Side-chain replacements in a nanobody against an Oceanospirillaceae HPt domain protein

The target is an HPt domain-containing protein from Oceanospirillaceae, or possibly one domain of it: MIDLDSLNMLKDIMEEEFQPLIELYIRDSDRRFPEMRQALQEGDCESVRMTVHSFKGASSNVCAVELAEQAYSVEKMAIAGDTAHLRGAIDELEQSYLRVRQQLNSLL

The starting nanobody, numbered sequentially rather than by an antibody scheme, is: EVQLVESGGGLVQAGGSLRLSCAASGSKHTILTMGWYRQAPGKQRVVVASINILGSATYSNSVKGRFTISRDNAKNTVYLQMNSLKPEDTAVYYCWLQNSLFEDYWGQGTQVTVSS

All structures and outcomes here are computed, so the rankings express predicted interface quality and rest on no experiment.

The first step makes three replacements in the nanobody: L to Q at position 32, Q to T at position 98 and F to Y at position 102. L32 in CDR1 rests against target M14, L21 and N61, while in CDR3, Q98 hydrogen-bonds to target N61 and F102 lies on target L21 and L24. The variant ranks far lower than the start, which remains the working design. No reliable binding mode is predicted, possibly because polar groups now face a hydrophobic surface.

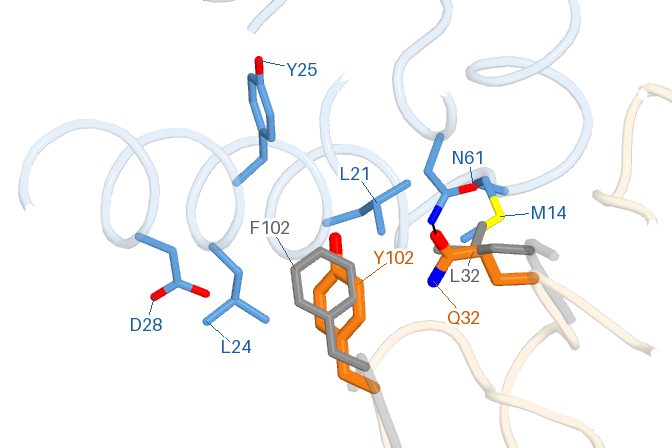
Replacements F to Y at position 102 and L to Q at position 32, with old side chains gray, new ones orange and target residues, including M14, L21 and L24, blue. Only one of the repeated predictions is pictured each time, with dashes for its possible hydrogen bonds; some don't hold up in repeat predictions, and the text doesn't count them.

The next step combines T to R at position 30, L to D at position 32 and F to Y at position 102. T30 touches target M14 and hydrogen-bonds to target E17, and L32 and F102 share target L21. This design also ranks far lower. Its placement on the target is uncertain, and burying a charge at position 32 is a plausible cost, though it is not tested separately.

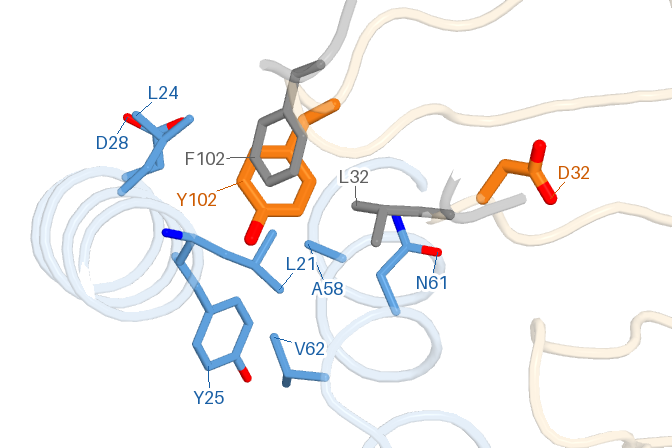
F to Y at position 102 and L to D at position 32, near target L21, L24 and N61.

The third step changes H to R at position 29, S to I at position 56 and S to N at position 100. H29 and S56 only graze target E17 and V65, respectively, and S100 hydrogen-bonds to target E17. The ranking is essentially unchanged, and the replacements are not kept. N100 preserves that bond, R29 finds no lasting partner and I56 brushes target S6. Elsewhere, nanobody L101 gains contact while T30 and L54 lose some, which may even out.

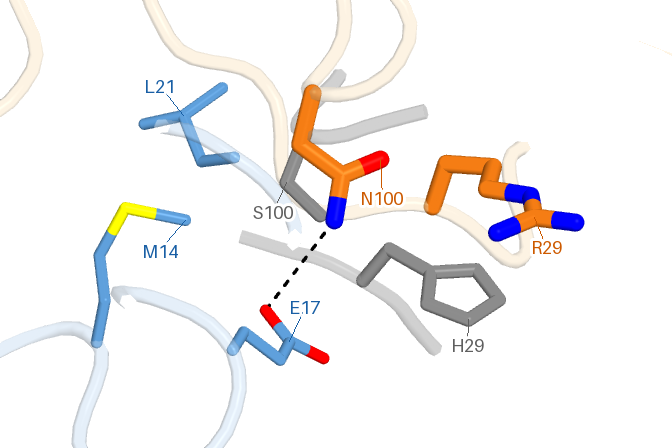
S to N at position 100 and H to R at position 29, with target M14, E17 and L21.

Next come T to R at position 30, A to I at position 57 and F to E at position 102. T30 contacts target M14 and E17, A57 has no regular partner, and F102 covers target L21 and L24. The result ranks higher and becomes the working design.

R30 lies along target I13, M14 and E17, bonds to the I13 backbone, retains the backbone bond to E17 and forms a salt bridge with target E15. I57 stays out of the interface, and E102 touches target L24 but sits near the like charge of target D28. Arginine, with its long stem and positive tip, seems well suited to this oily patch with an acidic edge, although the gain belongs to the three replacements jointly.

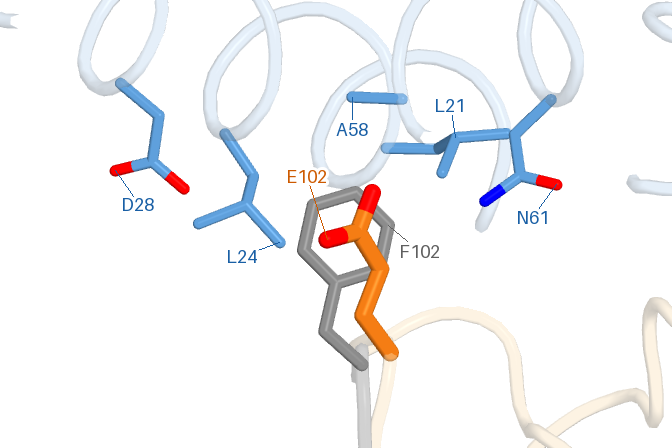
F to E at position 102, beside target L21, L24 and D28.

The fifth step introduces H to L at position 29, I to F at position 53 and L to P at position 54. H29 skims target E17, while in CDR2, I53 meets target I13 and L54 meets target S6, M9 and L10. The variant ranks far lower and is dropped. It yields no dependable complex to inspect, but proline may distort the loop, or phenylalanine may crowd the target helix.

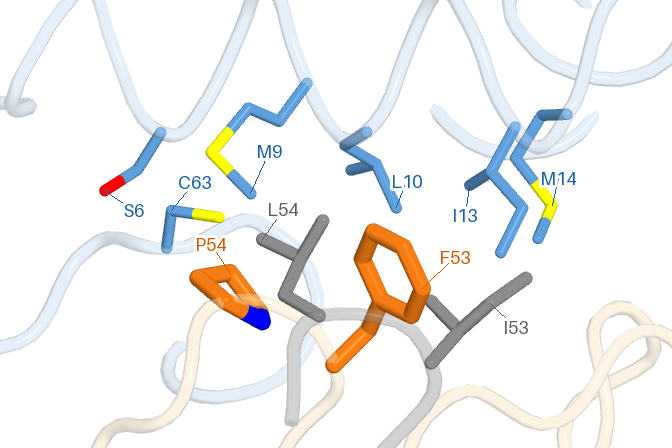
L to P at position 54 and I to F at position 53, with target S6, M9, L10 and I13.

Within CDR1, the following step changes R to S at position 30, L to M at position 32 and T to L at position 33. R30 spans target I13, M14, E15 and E17, L32 contacts target M14, L21 and N61, and T33 just reaches N61. This set ranks lower than the working design. S30 keeps only hydrogen bonds to target E17, M32 keeps only target M14, and L33 remains marginal, so thinner contact along the loop is the likely cause.

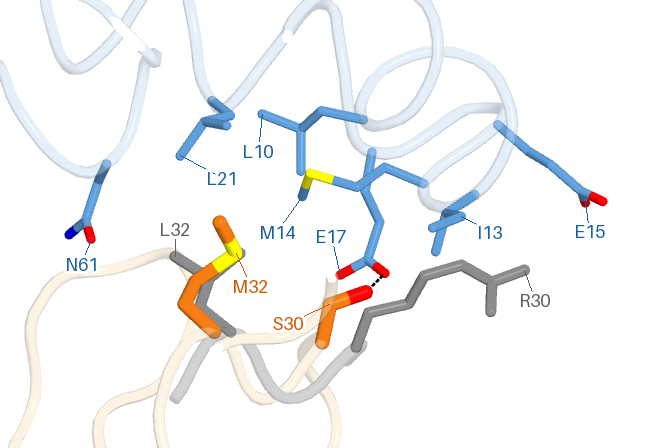
R to S at position 30 and L to M at position 32, near target M14, E15, E17 and L21.

A single replacement follows, T to Q at position 33, where threonine makes only glancing contact with target N61. The design ranks higher, and Q33 is carried forward. Glutamine hydrogen-bonds to N61, probably because its greater length brings an amide within reach of the target's own.

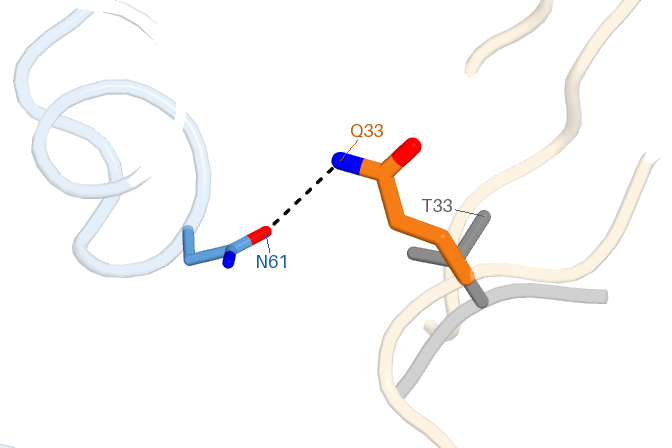
T to Q at position 33, next to target N61.

The eighth step brings L to I at position 54, S to K at position 56 and Q to Y at position 98. L54 rests on target S6 and M9, S56 has no consistent contact, and Q98 bonds to target N61. Against the new working design, it ranks far lower. I54 adds target L10, K56 finds no partner and Y98 hardly reaches N61. The lost hydrogen bond may contribute, but the contacts do not explain so large a drop.

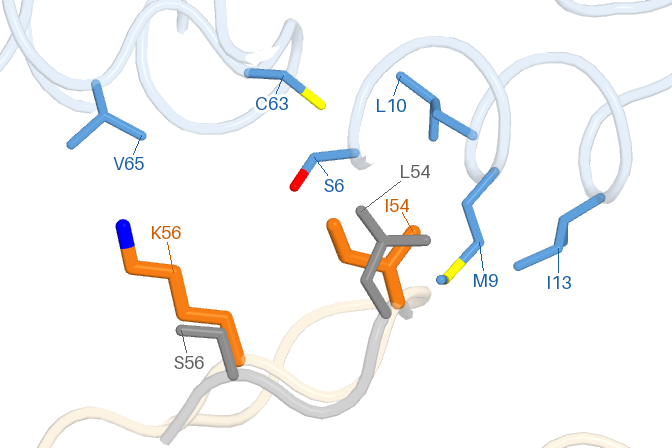
L to I at position 54 and S to K at position 56, with target S6, M9 and L10.

A related step joins L to I at position 54 and Q to Y at position 98 with N to L at position 99. L54 and Q98 start from the same contacts, and N99 does not engage the target. This combination ranks far lower too. I54 adds target L10 and C63, and Y98 both touches and bonds to target N61, while nanobody Q33 loses its bond there. The two side chains may compete for N61 in this setting, or L99 may disturb the loop.

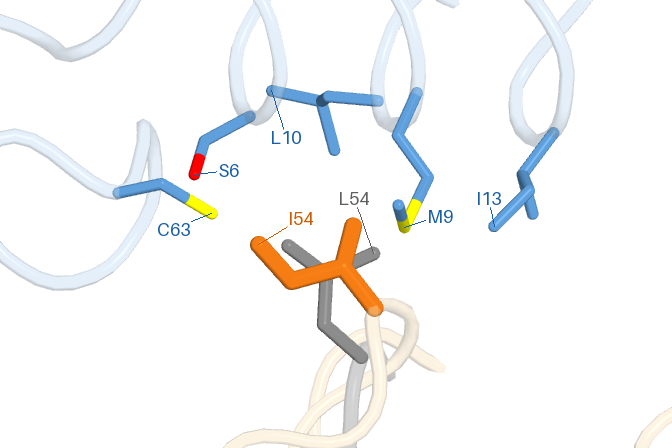
L to I at position 54, among target S6, M9, L10 and C63.

The tenth step takes Q to Y at position 98, N to L at position 99 and E to F at position 102. Q98 bonds to target N61, N99 has no partner, and E102 lies on target L24 near D28. Again the result ranks far lower. F102 covers target L21, L24 and Y25, but Y98 leans on N61 without a hydrogen bond, and nanobody R30 loses its bond to the backbone of target M14. These polar losses may be part of the cost.

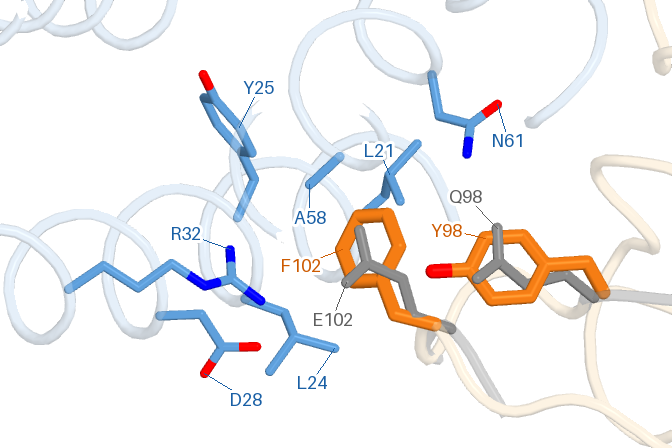
E to F at position 102 and Q to Y at position 98, with target L21, L24, Y25 and N61.

E to F at position 102 is then made alone, removing the glutamate that touches target L24 close to the acidic D28. It ranks far lower than the working design. The contacts offer no explanation, since the ring meets target L21, L24, Y25 and A58 and the charge repulsion is gone. A fuller-looking interface need not be predicted to bind better.

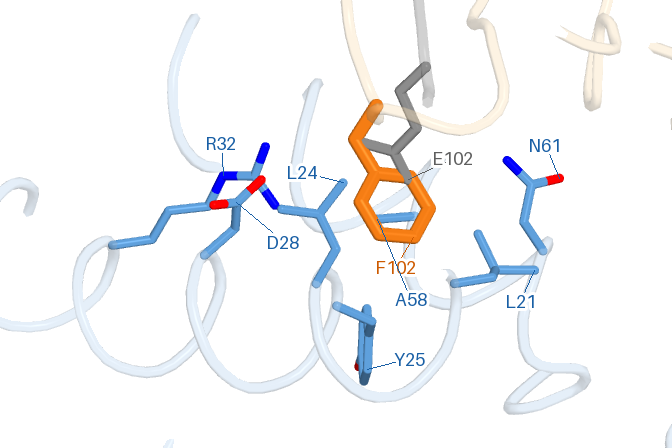
E to F at position 102, beside target L21, L24, Y25, D28 and A58.

The twelfth step changes L to F at position 32, I to V at position 53 and E to D at position 102. L32 sits against target M14, L21 and N61, I53 against target I13, and E102 against target L24. The variant ranks far lower, and the prediction settles on no clear complex. Each replacement keeps its chemical class, which suggests that size and shape matter at one or more of these sites.

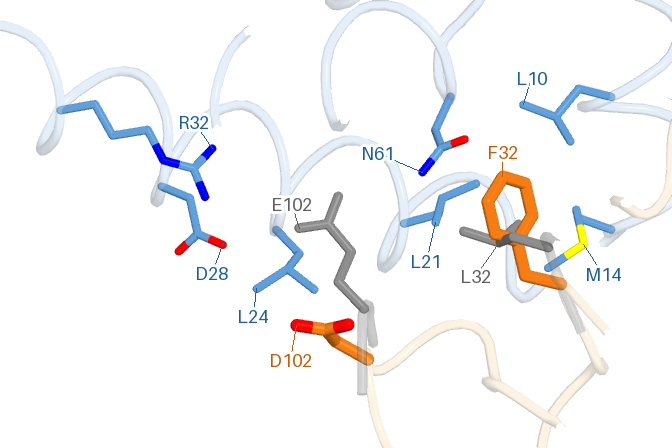
L to F at position 32 and E to D at position 102, near target M14, L21, L24 and D28.

Another step makes R to V at position 30, S to Y at position 100 and E to Y at position 102. R30 bonds to the backbone of target I13 and M14 and pairs with target E15. S100 lightly contacts target M14, E17, L21 and L24, and E102 also meets L24. The design ranks far lower. With no trustworthy placement, the loss of arginine's bonds and crowding at position 100 are only candidate causes.

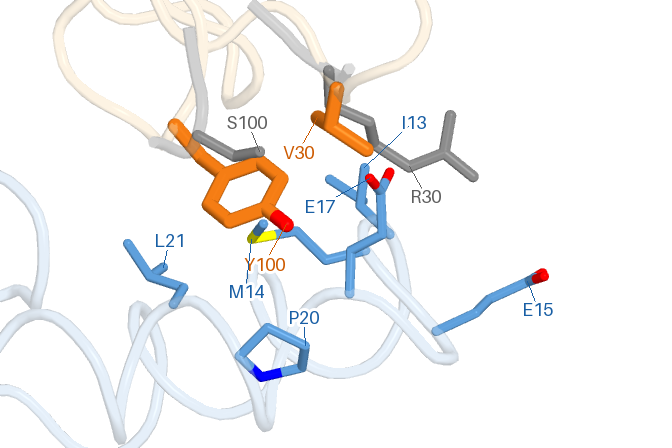
R to V at position 30 and S to Y at position 100, with target I13, M14, E15 and E17.

Q to Y at position 98 is next made by itself, replacing a glutamine that hydrogen-bonds to target N61. This ranks lower. The tyrosine only grazes N61, so in this background it appears to give up a bond without gaining useful packing.

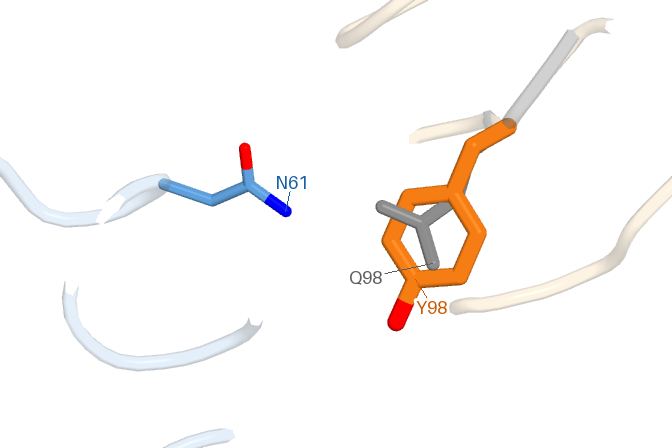
Q to Y at position 98, next to target N61.

The fifteenth step is L to A at position 32, where leucine lies among target M14, L21 and N61. The variant ranks far lower and has no reliably modelled binding mode. This isolates the importance of the leucine, which probably fills a hydrophobic space that a methyl group cannot. It also fits the lower ranking of every earlier combination that alters L32.

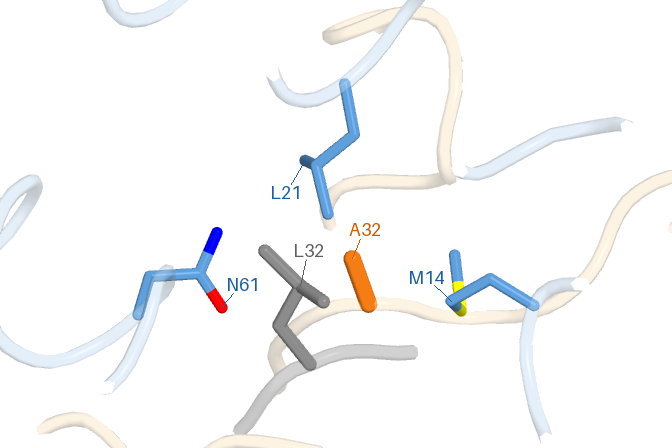
L to A at position 32, among target M14, L21 and N61.

N to L at position 99 then alters a CDR3 residue that has no stable contact with the target. The design ranks lower and is set aside. L99 makes no lasting contact either, but nanobody H29 and L101 now lean on target E17 while R30 loses its packing there. The effect therefore seems indirect, perhaps passing through loop shape.

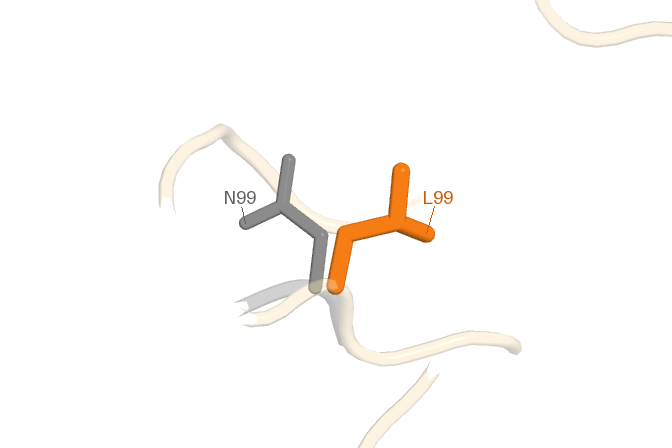
N to L at position 99, with no target residue near enough to be drawn.

The seventeenth step combines L to I at position 54, Q to Y at position 98 and E to F at position 102. L54 touches target S6 and M9, Q98 bonds to target N61, and E102 rests on target L24 near D28. The combination ranks higher, and all three replacements enter the working design.

I54 now covers target S6, M9, L10 and I13. Y98 lies against target G57 and N61 and hydrogen-bonds to the backbone of A58, while F102 meets target L21, L24, Y25, A58 and V62. Nanobody R30 gives up its salt bridge to target E15 and its backbone bonds with M14 and E17. Since Y98 and F102 each rank lower alone, the replacements appear to depend on one another, perhaps by letting the nanobody settle so that both rings fit.

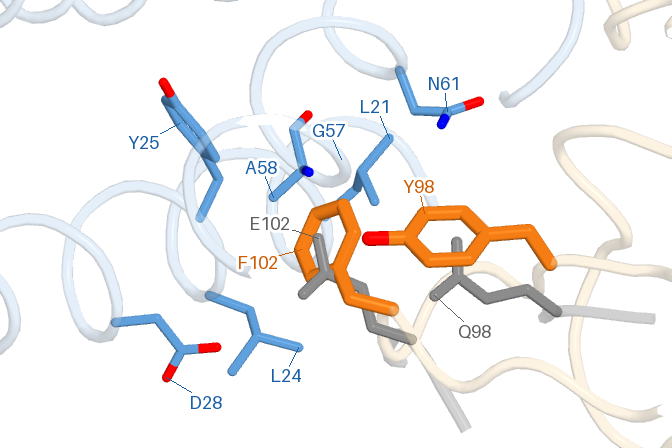
E to F at position 102 and Q to Y at position 98, with target L21, Y25, G57, A58 and N61.

The next step makes S to K at position 56, N to L at position 99 and D to E at position 104, none of which starts in regular contact with the target. The result ranks far lower. K56 forms a salt bridge with target D3 and a hydrogen bond to target S6, and R30 recovers its former bonds. However, Q33 loses its bond to target N61, and Y98 loses target G57 and A58. The new polar contacts apparently cannot offset this disturbance around N61.

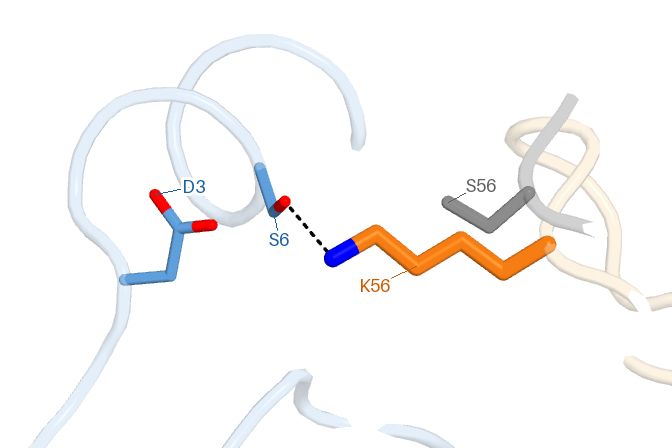
S to K at position 56, near target D3 and S6.

I to F at position 54 then replaces the isoleucine that lies on target S6, M9, L10 and I13. The variant ranks lower, so I54 stays. The ring trades target S6 for C63, while nanobody L32 loses target M14 and L21 and Y98 loses target G57. The extra bulk probably shifts the nanobody away from contacts elsewhere.

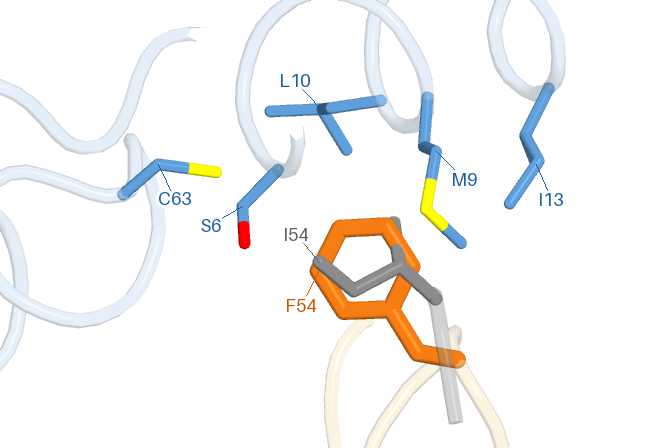
I to F at position 54, among target S6, M9, L10, I13 and C63.

The best design overall comes from the seventeenth step and differs from the start by R30, Q33, I54, I57, Y98 and F102. It ranks far higher than the start, and its interface is predicted with confidence. Its sequence is: EVQLVESGGGLVQAGGSLRLSCAASGSKHRILQMGWYRQAPGKQRVVVASINIIGSITYSNSVKGRFTISRDNAKNTVYLQMNSLKPEDTAVYYCWLYNSLFEDYWGQGTQVTVSS

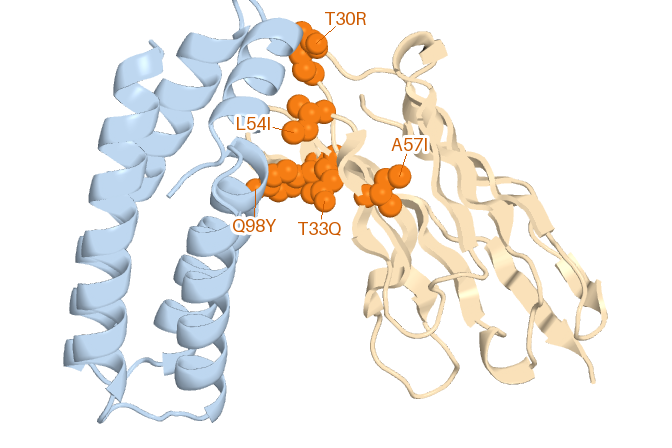
The whole final complex, with the target pale blue, the nanobody pale orange and side chains that differ from the start as orange spheres.

Against this target, the predictions favor closely fitted hydrophobic side chains on the helices, supported by a few hydrogen bonds. In CDR1 they favor leucine at position 32 against target M14, L21 and N61, and glutamine at position 33 to bond with N61. Arginine at position 30, though never tested alone, lies along target I13 and M14 and ends up in a salt bridge with E17. In CDR2, isoleucines at positions 53 and 54 suit the target helix from S6 to I13. In CDR3, L101 touches target L24, tyrosine at position 98 reaches target G57, A58 and N61, and phenylalanine at position 102 covers the patch around target L21 and Y25. These two rings are favored only when introduced together with I54.

The predictions argue against replacing nanobody L32, placing phenylalanine at position 54 or leucine at position 99, and gaining peripheral salt bridges at the expense of contacts around target N61. They also favor judging replacements in combination, because a side chain that ranks lower alone can belong to a design that ranks higher.